The target is the PTS EIIA type-2 domain of multiphosphoryl transfer protein 2 from Escherichia coli.

Target sequence: PLVTAECITLESDWRSKEEVLKGMTDNLLLAGRCRYPRKLEADLWAREAVFSTGLGFSFAIPHSKSEHIEQSTISVARLQAPVRWGDDEAQFIIMLTLNKHAAGDQHMRIFSRLARRIMHEEFRNALVNAASADAIASLLQHE

Starting antibody Fv, numbered sequentially along each chain: VH: QVQLVQSGAEVKKPGASVKVSCKAFGYTFTYSNIHWVRQAPGQGLEWVGWINPESGLTNYAQKFQGRVTMTRDTSISTAYMELSRLRSDDTAVYYCARFQKFRAERAIWGQGTMVTVSS VL: DIQMTQSPSSVSASVGDRVTIACRASESIYNFLNWYQQRPGKAPQLLIYAADNLKSGVPSRFSGSGSGTDFTLTINSLQPEDFATYYCQQFVSFSWTFGGGTKLEIK

The predicted pose of the binder on its target:
Amino acid sequence: PLVTAECITLESDWRSKEEVLKGMTDNLLLAGRCRYPRKLEADLWAREAVFSTGLGFSFAIPHSKSEHIEQSTISVARLQAPVRWGDDEAQFIIMLTLNKHAAGDQHMRIFSRLARRIMHEEFRNALVNAASADAIASLLQHE
Amino acid sequence: QVQLVQSGAEVKKPGASVKVSCKAFGYTFTYSNIHWVRQAPGQGLEWVGWINPESGLTNYAQKFQGRVTMTRDTSISTAYMELSRLRSDDTAVYYCARFQKFRAERAIWGQGTMVTVSS
Amino acid sequence: DIQMTQSPSSVSASVGDRVTIACRASESIYNFLNWYQQRPGKAPQLLIYAADNLKSGVPSRFSGSGSGTDFTLTINSLQPEDFATYYCQQFVSFSWTFGGGTKLEIK
Repeated sequence: PLVTAECITLESDWRSKEEVLKGMTDNLLLAGRCRYPRKLEADLWAREAVFSTGLGFSFAIPHSKSEHIEQSTISVARLQAPVRWGDDEAQFIIMLTLNKHAAGDQHMRIFSRLARRIMHEEFRNALVNAASADAIASLLQHE
Repeated sequence: QVQLVQSGAEVKKPGASVKVSCKAFGYTFTYSNIHWVRQAPGQGLEWVGWINPESGLTNYAQKFQGRVTMTRDTSISTAYMELSRLRSDDTAVYYCARFQKFRAERAIWGQGTMVTVSS
Repeated sequence: DIQMTQSPSSVSASVGDRVTIACRASESIYNFLNWYQQRPGKAPQLLIYAADNLKSGVPSRFSGSGSGTDFTLTINSLQPEDFATYYCQQFVSFSWTFGGGTKLEIK
């Protein structure tokens, strides 16, 4: 199970990309999916240095394959206010952290499907207006 | 308006180096990668590599490893590509292009720089 | 290396014709494919991004379709300004690969 309500944060008051990535990796520690959140965070920053992960529409998809994630996870943060994300802003963050031994292009399959669905206003509105972490998990499990 | 303006044409002898510049206008230079692509006369497009202007990270096509260096100066919104140990088959138009993988609609190309290598 | 095979290499057509150009990837590139138009002596210009999205300002007679390995660019009702060379390009990986190009010539 890639998606768990334990790694979905609603109405987050994180005010910067740094706070978002730190907080989301801390949540992975708390969910028992990561032992060393600062090392996982470093892998996410290394991937950000390759290219921006902003999608437009106030969505971002930070991601990494890492030896520091014990179980592959999709994490979500829905922020109270948008934060800068490269040349974009992001208020809805979908973070994919894959165990380094995960199958080849799994992250690209997931992100290609997510990017296509996010182009549809109906799907974006469902995520943004979801009433609970379980509702968001349900929407994303259709991936 | 968004555009990329490249340095002028160059004529070089085999064994020399060339450095082509690409100045960005109309967007925040550091937030999009700059790709370099070349096109030999009458031929198709060949990818050379990219640089991320914010991080300075680069990625080069295997064919050019050891001969190409991509750099940038963020204070003047300018990317550079230097190709060393030039050969006659390096004769081509060299393009820079703005690219953002998850915002591919933002792609835009410079006008190109002709580099001629002849003895 | 992901190889992009474009066909045909050239096509001769008249104004008003419908033209299709094919592009095949050696492995799945999902929807990470762009189409470019290049007029003689000019830089390539983006037409279609992410397989089937029309770049703003590009005429609606252009369309793209496909996913995975097989992609098509279609030009409906060809106009004089459409005579150019067309390239497909994958961006699924950190490196780019282009198709060999299709030269569209007036009949």

All structures and outcomes here are a model's predictions, unconfirmed by experiment.

## Candidate 1

Problem: What does heavy K101→L + F102→I do? In CDR-H3, both original residues touch target F51, and heavy F102 also reaches target T53, L55, I61 and H63.

Solution: Computed binding goes down sharply, so the starting design remains the current lead. The antibody cannot be placed reliably, leaving no contacts to explain the drop.

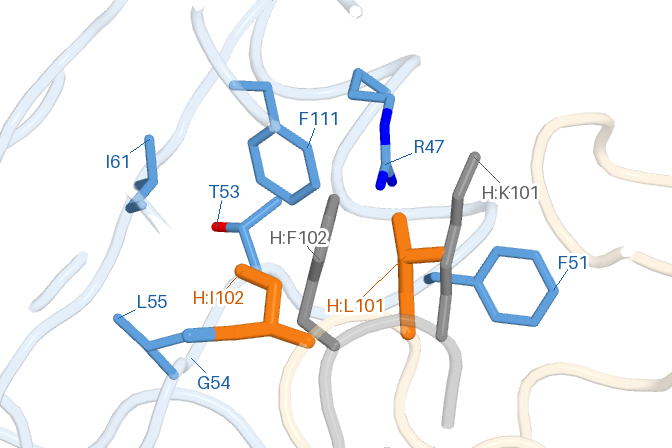
Heavy K101→L + F102→I near target F51, T53 and L55, with old side chains gray, new ones orange and target residues blue. In every panel, a dashed line is a polar contact in that particular model; the text counts only contacts that most of the models share.

## Candidate 2

Problem: Heavy K101 touches target F51, while heavy R103 lies against target L55 and G56 and forms a salt bridge with target D88. How does heavy K101→V + R103→N fare?

Solution: It scores far below the current lead, with no dependable bound structure. Asparagine cannot form the salt bridge, which may contribute, but either substitution could be responsible.

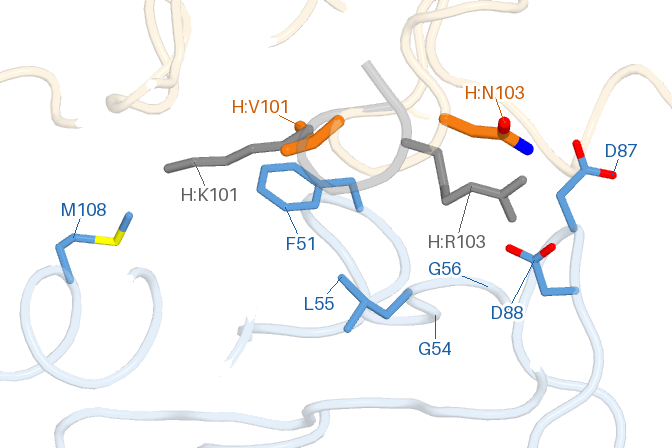
Heavy K101→V + R103→N near target F51, L55 and D88.

## Candidate 3

Problem: What follows from heavy K101→P + light N31→F? The lysine touches target F51; the asparagine, in CDR-L1, hydrogen-bonds to target S112 and touches target R116.

Solution: The pair is predicted to boost binding greatly and becomes the current lead. Proline keeps the contact with target F51, phenylalanine covers target S112 and R116, and heavy F102 and light F32 now reach target F111. Proline may stiffen the loop while the aromatic ring buries helix surface, though their contributions cannot be separated.

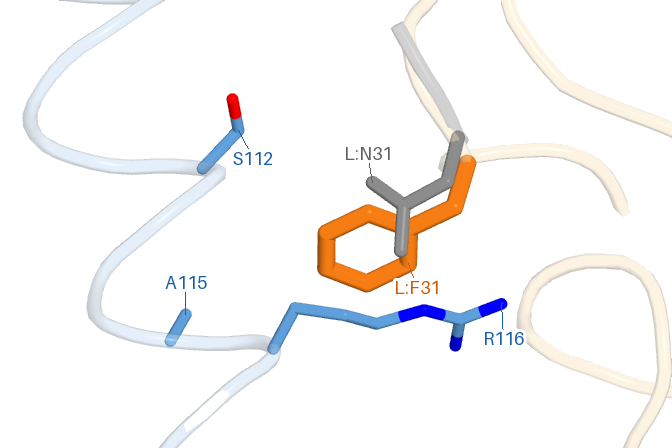
Light N31→F near target S112, A115 and R116.

## Candidate 4

Problem: Heavy S32, in CDR-H1, has no lasting target contact, and heavy Q100, in CDR-H3, only grazes target S52. What does heavy S32→Y + Q100→N do?

Solution: It is predicted to be neutral and is not kept. Tyrosine hydrogen-bonds to target D87, while asparagine touches target F51 and bonds to the target S52 backbone. Heavy R98 loses its salt bridge to target D87, possibly cancelling these gains.

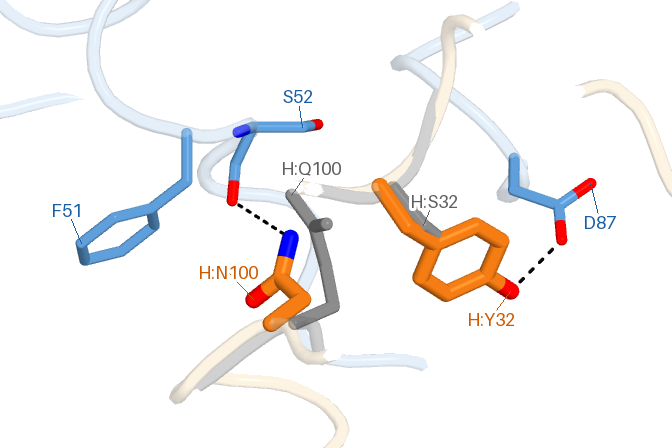
Heavy S32→Y + Q100→N near target F51, S52 and D87.

## Candidate 5

Problem: What about heavy S32→Y + F102→L? The serine has no steady partner, whereas the phenylalanine touches target F51, T53, L55, H63 and F111.

Solution: Computed binding goes up slightly, and both substitutions are carried forward. Leucine retains target T53, L55 and F111, suggesting that this largely nonpolar patch does not need a ring. Tyrosine again takes over from heavy R98 at target D87, and heavy Q100 bonds to the target S52 backbone.

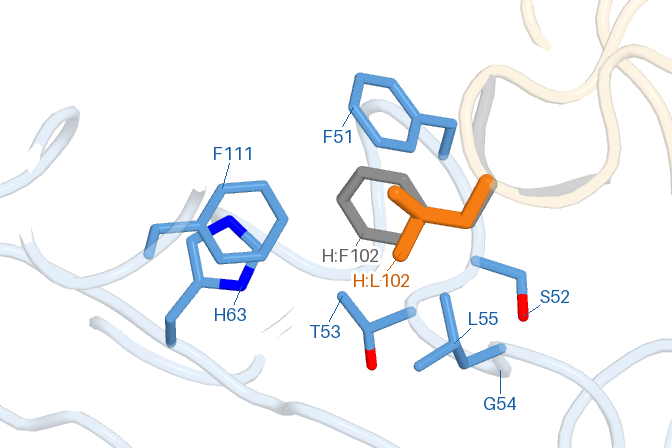
Heavy F102→L near target T53, L55 and F111.

## Candidate 6

Problem: Heavy P101 rests on target F51, and light N53, in CDR-L2, brushes target R116. How does heavy P101→I + light N53→F compare?

Solution: It scores far below the current lead. Isoleucine still touches target F51 and phenylalanine reaches target M119, while heavy L57 leaves target V50. These contacts hardly explain so large a fall; losing proline's backbone constraint might.

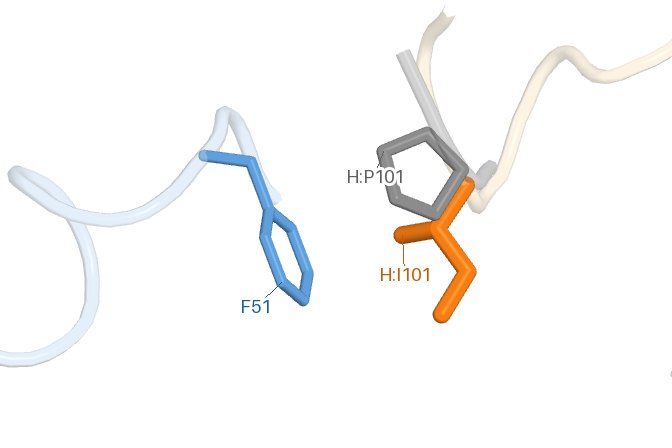
Heavy P101→I beside target F51.

## Candidate 7

Problem: What does heavy Y31→H + heavy N33→F + light F31→Q do? In CDR-H1, the tyrosine touches target G86 and D87, and the asparagine hydrogen-bonds to the target V50 backbone. Light F31 covers target S112 and R116.

Solution: It is predicted to be strongly deleterious. Histidine bonds to target D87 and glutamine to target S112, but heavy F33 can only lean on target V50. Heavy W50 and N52 also lose contacts with target V50 and A49, respectively, so disruption there may outweigh the new bonds.

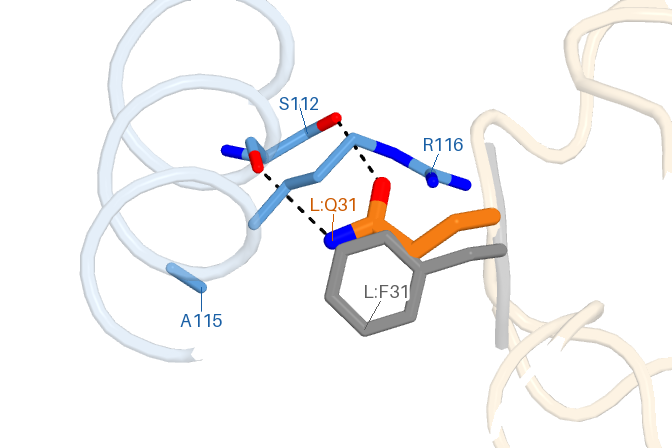
Light F31→Q near target S112, A115 and R116.

## Candidate 8

Problem: Heavy L102 touches target T53, L55 and F111, while light V92, in CDR-L3, skims target M108. What happens with heavy L102→F + light V92→A?

Solution: Computed binding is about unchanged, and the current lead stays. The ring regains target F51 and H63, and alanine remains marginal at target M108. Either hydrophobic residue appears adequate at heavy 102.

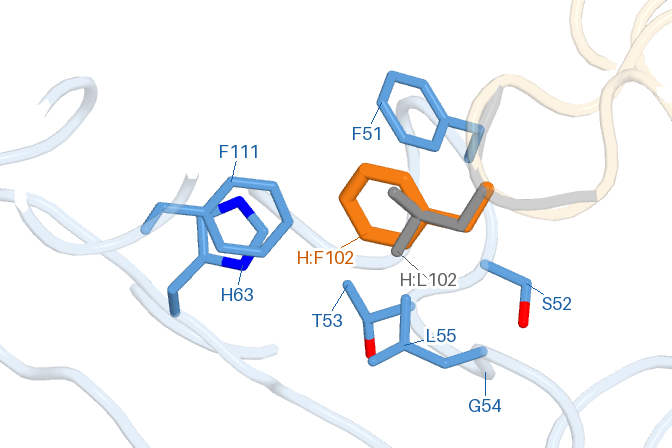
Heavy L102→F near target F51, H63 and F111.

## Candidate 9

Problem: How does heavy P101→S + light D52→W fare? The proline touches target F51, and the aspartate, in CDR-L2, forms a salt bridge with target R116.

Solution: It is predicted to diminish binding. Both new residues touch the same partners, but the salt bridge disappears, as does the bond from heavy Q100 to the target S52 backbone. Lost charge pairing, a looser loop or both could be the cause.

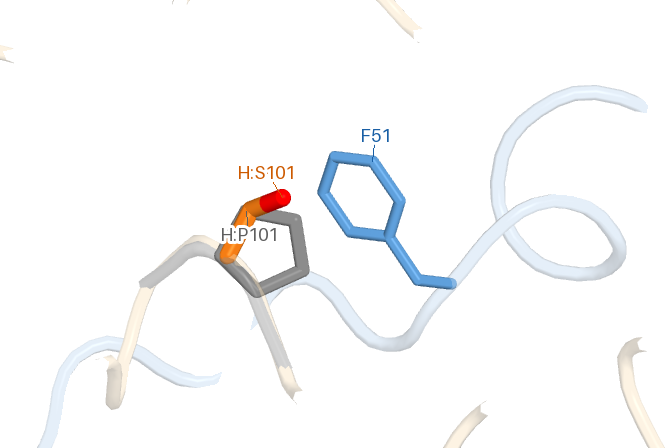
Heavy P101→S beside target F51.

## Candidate 10

Problem: In CDR-H3, heavy Q100 bonds to the backbone of target S52 and G54, while heavy A107 has no steady contact. Light N53 brushes target R116. What does heavy Q100→N + heavy A107→T + light N53→F do?

Solution: It scores about level with the current lead and is set aside. Asparagine bonds only to target S52, threonine finds no partner, and phenylalanine meets target M119. Added nonpolar contact may balance the lost bond.

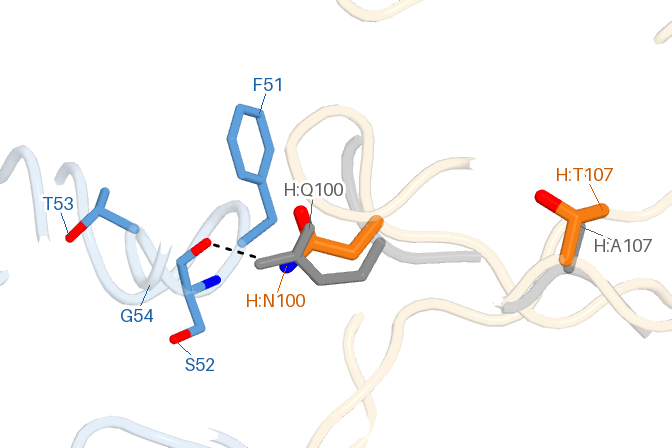
Heavy Q100→N + A107→T with target F51, S52 and G54.

## Candidate 11

Problem: What about heavy S55→N + heavy Q100→N + light N53→F? The serine, in CDR-H2, touches target A49 and bonds to its backbone. Heavy Q100 bonds to target S52 and G54, and light N53 grazes target R116.

Solution: It scores slightly above the current lead and replaces it. Heavy N55 keeps the backbone bond, heavy N100 engages target F51 and S52, and light F53 meets target M119. Comparison with candidate 10 points to heavy N55 or retaining heavy A107, though the contacts offer no clear reason.

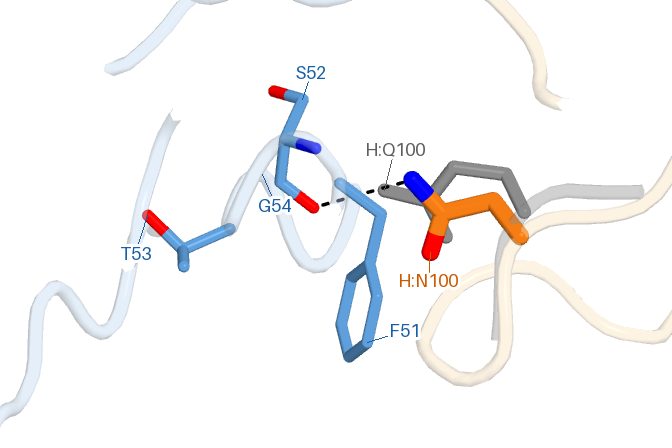
Heavy Q100→N near target F51, S52 and G54.

## Candidate 12

Problem: Heavy Y31 bonds to target R84 and touches target G86 and D87. Heavy R106, in CDR-H3, forms salt bridges with target D87 and D88. What follows from heavy Y31→N + R106→H?

Solution: Computed binding goes down. Asparagine bonds to target D87, but histidine makes no lasting contact. Shorter and mostly uncharged, it probably cannot replace arginine at this acidic pair, although the tyrosine's loss may contribute.

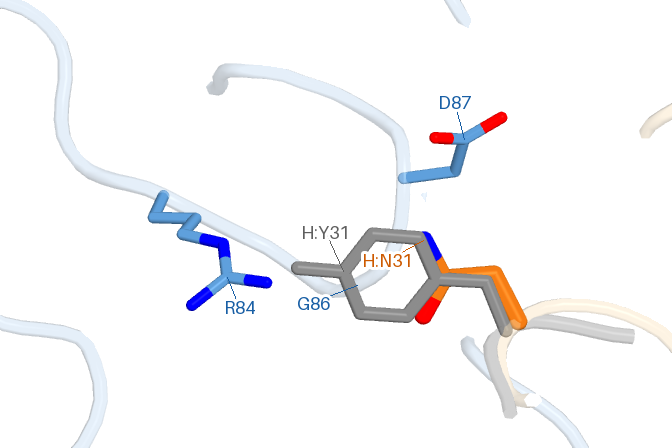
Heavy Y31→N near target R84, G86 and D87.

## Candidate 13

Problem: How does heavy N33→W + N100→T + R106→K compare? The original residues engage, respectively, the target V50 backbone, target F51 and S52, and target D87 and D88.

Solution: It is predicted to be deleterious. Tryptophan keeps the backbone bond and adds packing, but heavy W50, N55 and L57 lose contacts, perhaps through crowding. Threonine and lysine only graze the target, so positive charge alone may not secure the salt bridges.

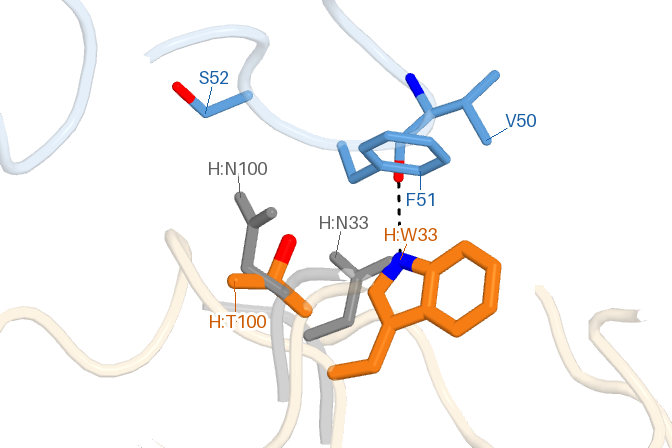
Heavy N33→W + N100→T near target V50, F51 and S52.

## Candidate 14

Problem: Heavy Y32 bonds to and lies against target D87, heavy F99 in CDR-H3 has no steady contact, and heavy L102 touches target F51, T53 and F111. What does heavy Y32→S + F99→G + L102→F do?

Solution: It scores below the current lead. Serine still bonds to target D87, glycine skims target F51, and heavy F102 trades target F51 for L55 and H63. Heavy N100 and light F31 lose contacts. Since the other two substitutions are tolerated in other combinations, glycine loosening the loop is a plausible cause.

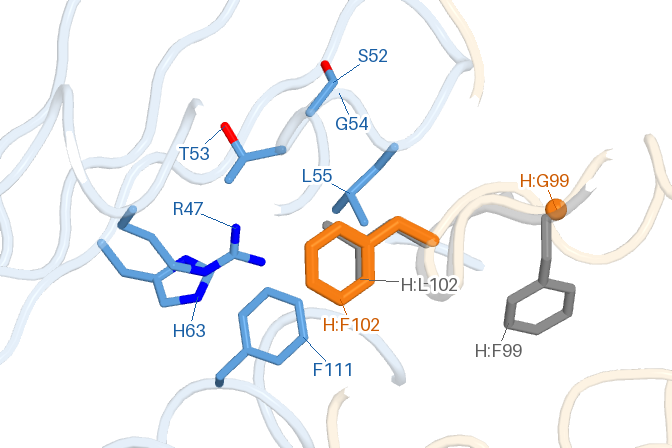
Heavy F99→G + L102→F with target T53, L55, H63 and F111.

## Candidate 15

Problem: What happens with heavy Y32→S + A107→I? The tyrosine bonds to target D87, and the alanine has no regular target partner.

Solution: The pair is predicted to be neutral and is not adopted. Serine scarcely reaches target D87, and isoleucine adds no contact. Heavy R98 regains its salt bridge to that aspartate, which may compensate.

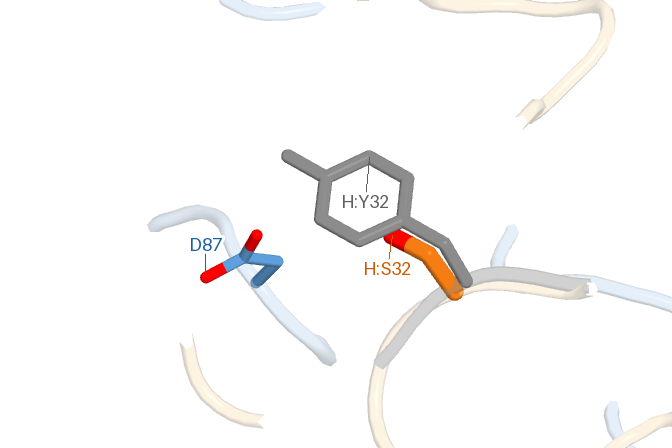
Heavy Y32→S beside target D87.

## Candidate 16

Problem: Heavy P101 touches target F51. In CDR-L3, light F94 touches target V50 and F51, while light S95 has no steady contact. How does heavy P101→I + light F94→Y + light S95→P fare?

Solution: It is predicted to diminish binding. The antibody shifts, moving isoleucine onto target L55 and heavy Y31 off target G86 and D87. Light Y94 adds a backbone bond to target V50, while light P95 finds no partner. Removing one proline and adding another may reshape both loops.

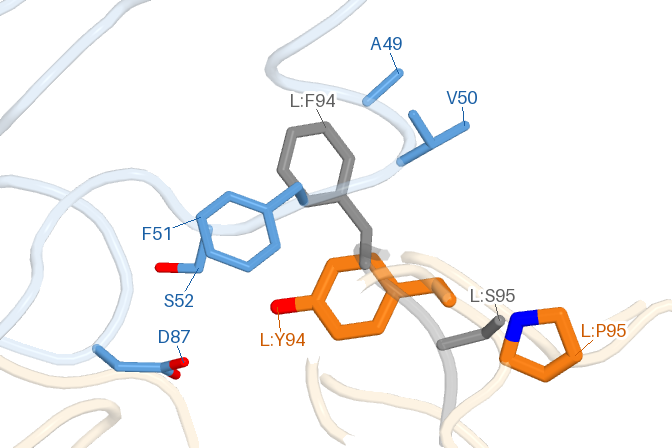
Light F94→Y + S95→P near target V50 and F51, with the old binder laid onto the new pose.

## Candidate 17

Problem: What does heavy Y31→L + light F53→E do? The tyrosine bonds to target R84 and touches target G86 and D87; the phenylalanine rests on target M119.

Solution: Computed binding hardly moves, and the current lead stays. Leucine keeps the packing without the hydrogen bond, and glutamate merely brushes target R116. Neither lost contact appears essential.

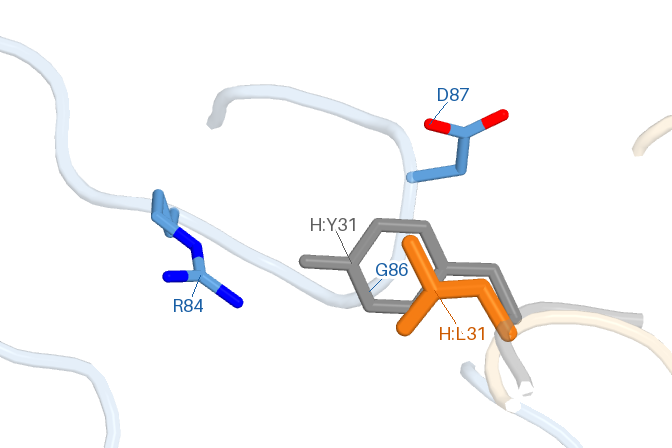
Heavy Y31→L near target R84, G86 and D87.

## What the target wants

The best design is candidate 11, which scores far above the start and has a confidently modelled interface. It carries heavy S32→Y + S55→N + Q100→N + K101→P + F102→L and light N31→F + N53→F.

Final sequence: VH: QVQLVQSGAEVKKPGASVKVSCKAFGYTFTYYNIHWVRQAPGQGLEWVGWINPENGLTNYAQKFQGRVTMTRDTSISTAYMELSRLRSDDTAVYYCARFNPLRAERAIWGQGTMVTVSS VL: DIQMTQSPSSVSASVGDRVTIACRASESIYFFLNWYQQRPGKAPQLLIYAADFLKSGVPSRFSGSGSGTDFTLTINSLQPEDFATYYCQQFVSFSWTFGGGTKLEIK

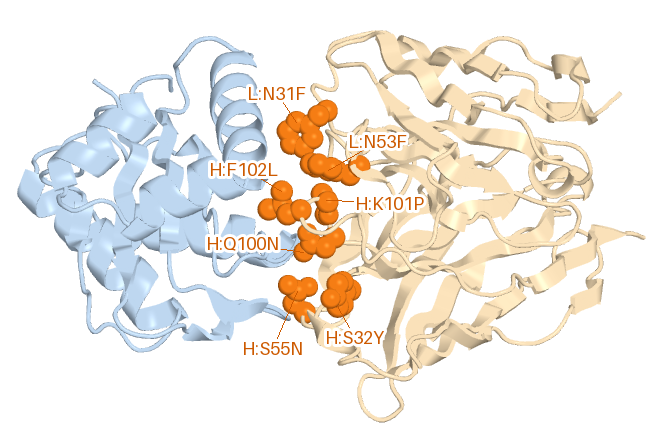
The final complex, with the target pale blue, the binder pale orange and side chains that differ from the start as orange spheres.

The predictions chiefly favor proline at heavy 101 against target F51 together with phenylalanine at light 31 against target S112 and R116, the pair behind the only large gain. They also favor leucine or phenylalanine at heavy 102 near target F111, and a compact hydrogen-bonding asparagine at heavy 33 for the target V50 backbone. The preferred designs keep complementary charges: heavy R103 and R106 at the acidic target D87–D88 patch, and light D52 at target R116.

Heavy 31, 32 and 107 and light 53 appear more tolerant. The predictions disfavor candidates that replace heavy P101, remove those charged partners, or put a large ring at heavy 33 or glycine at heavy 99. Because every candidate combines substitutions, each of these single-position preferences remains an inference.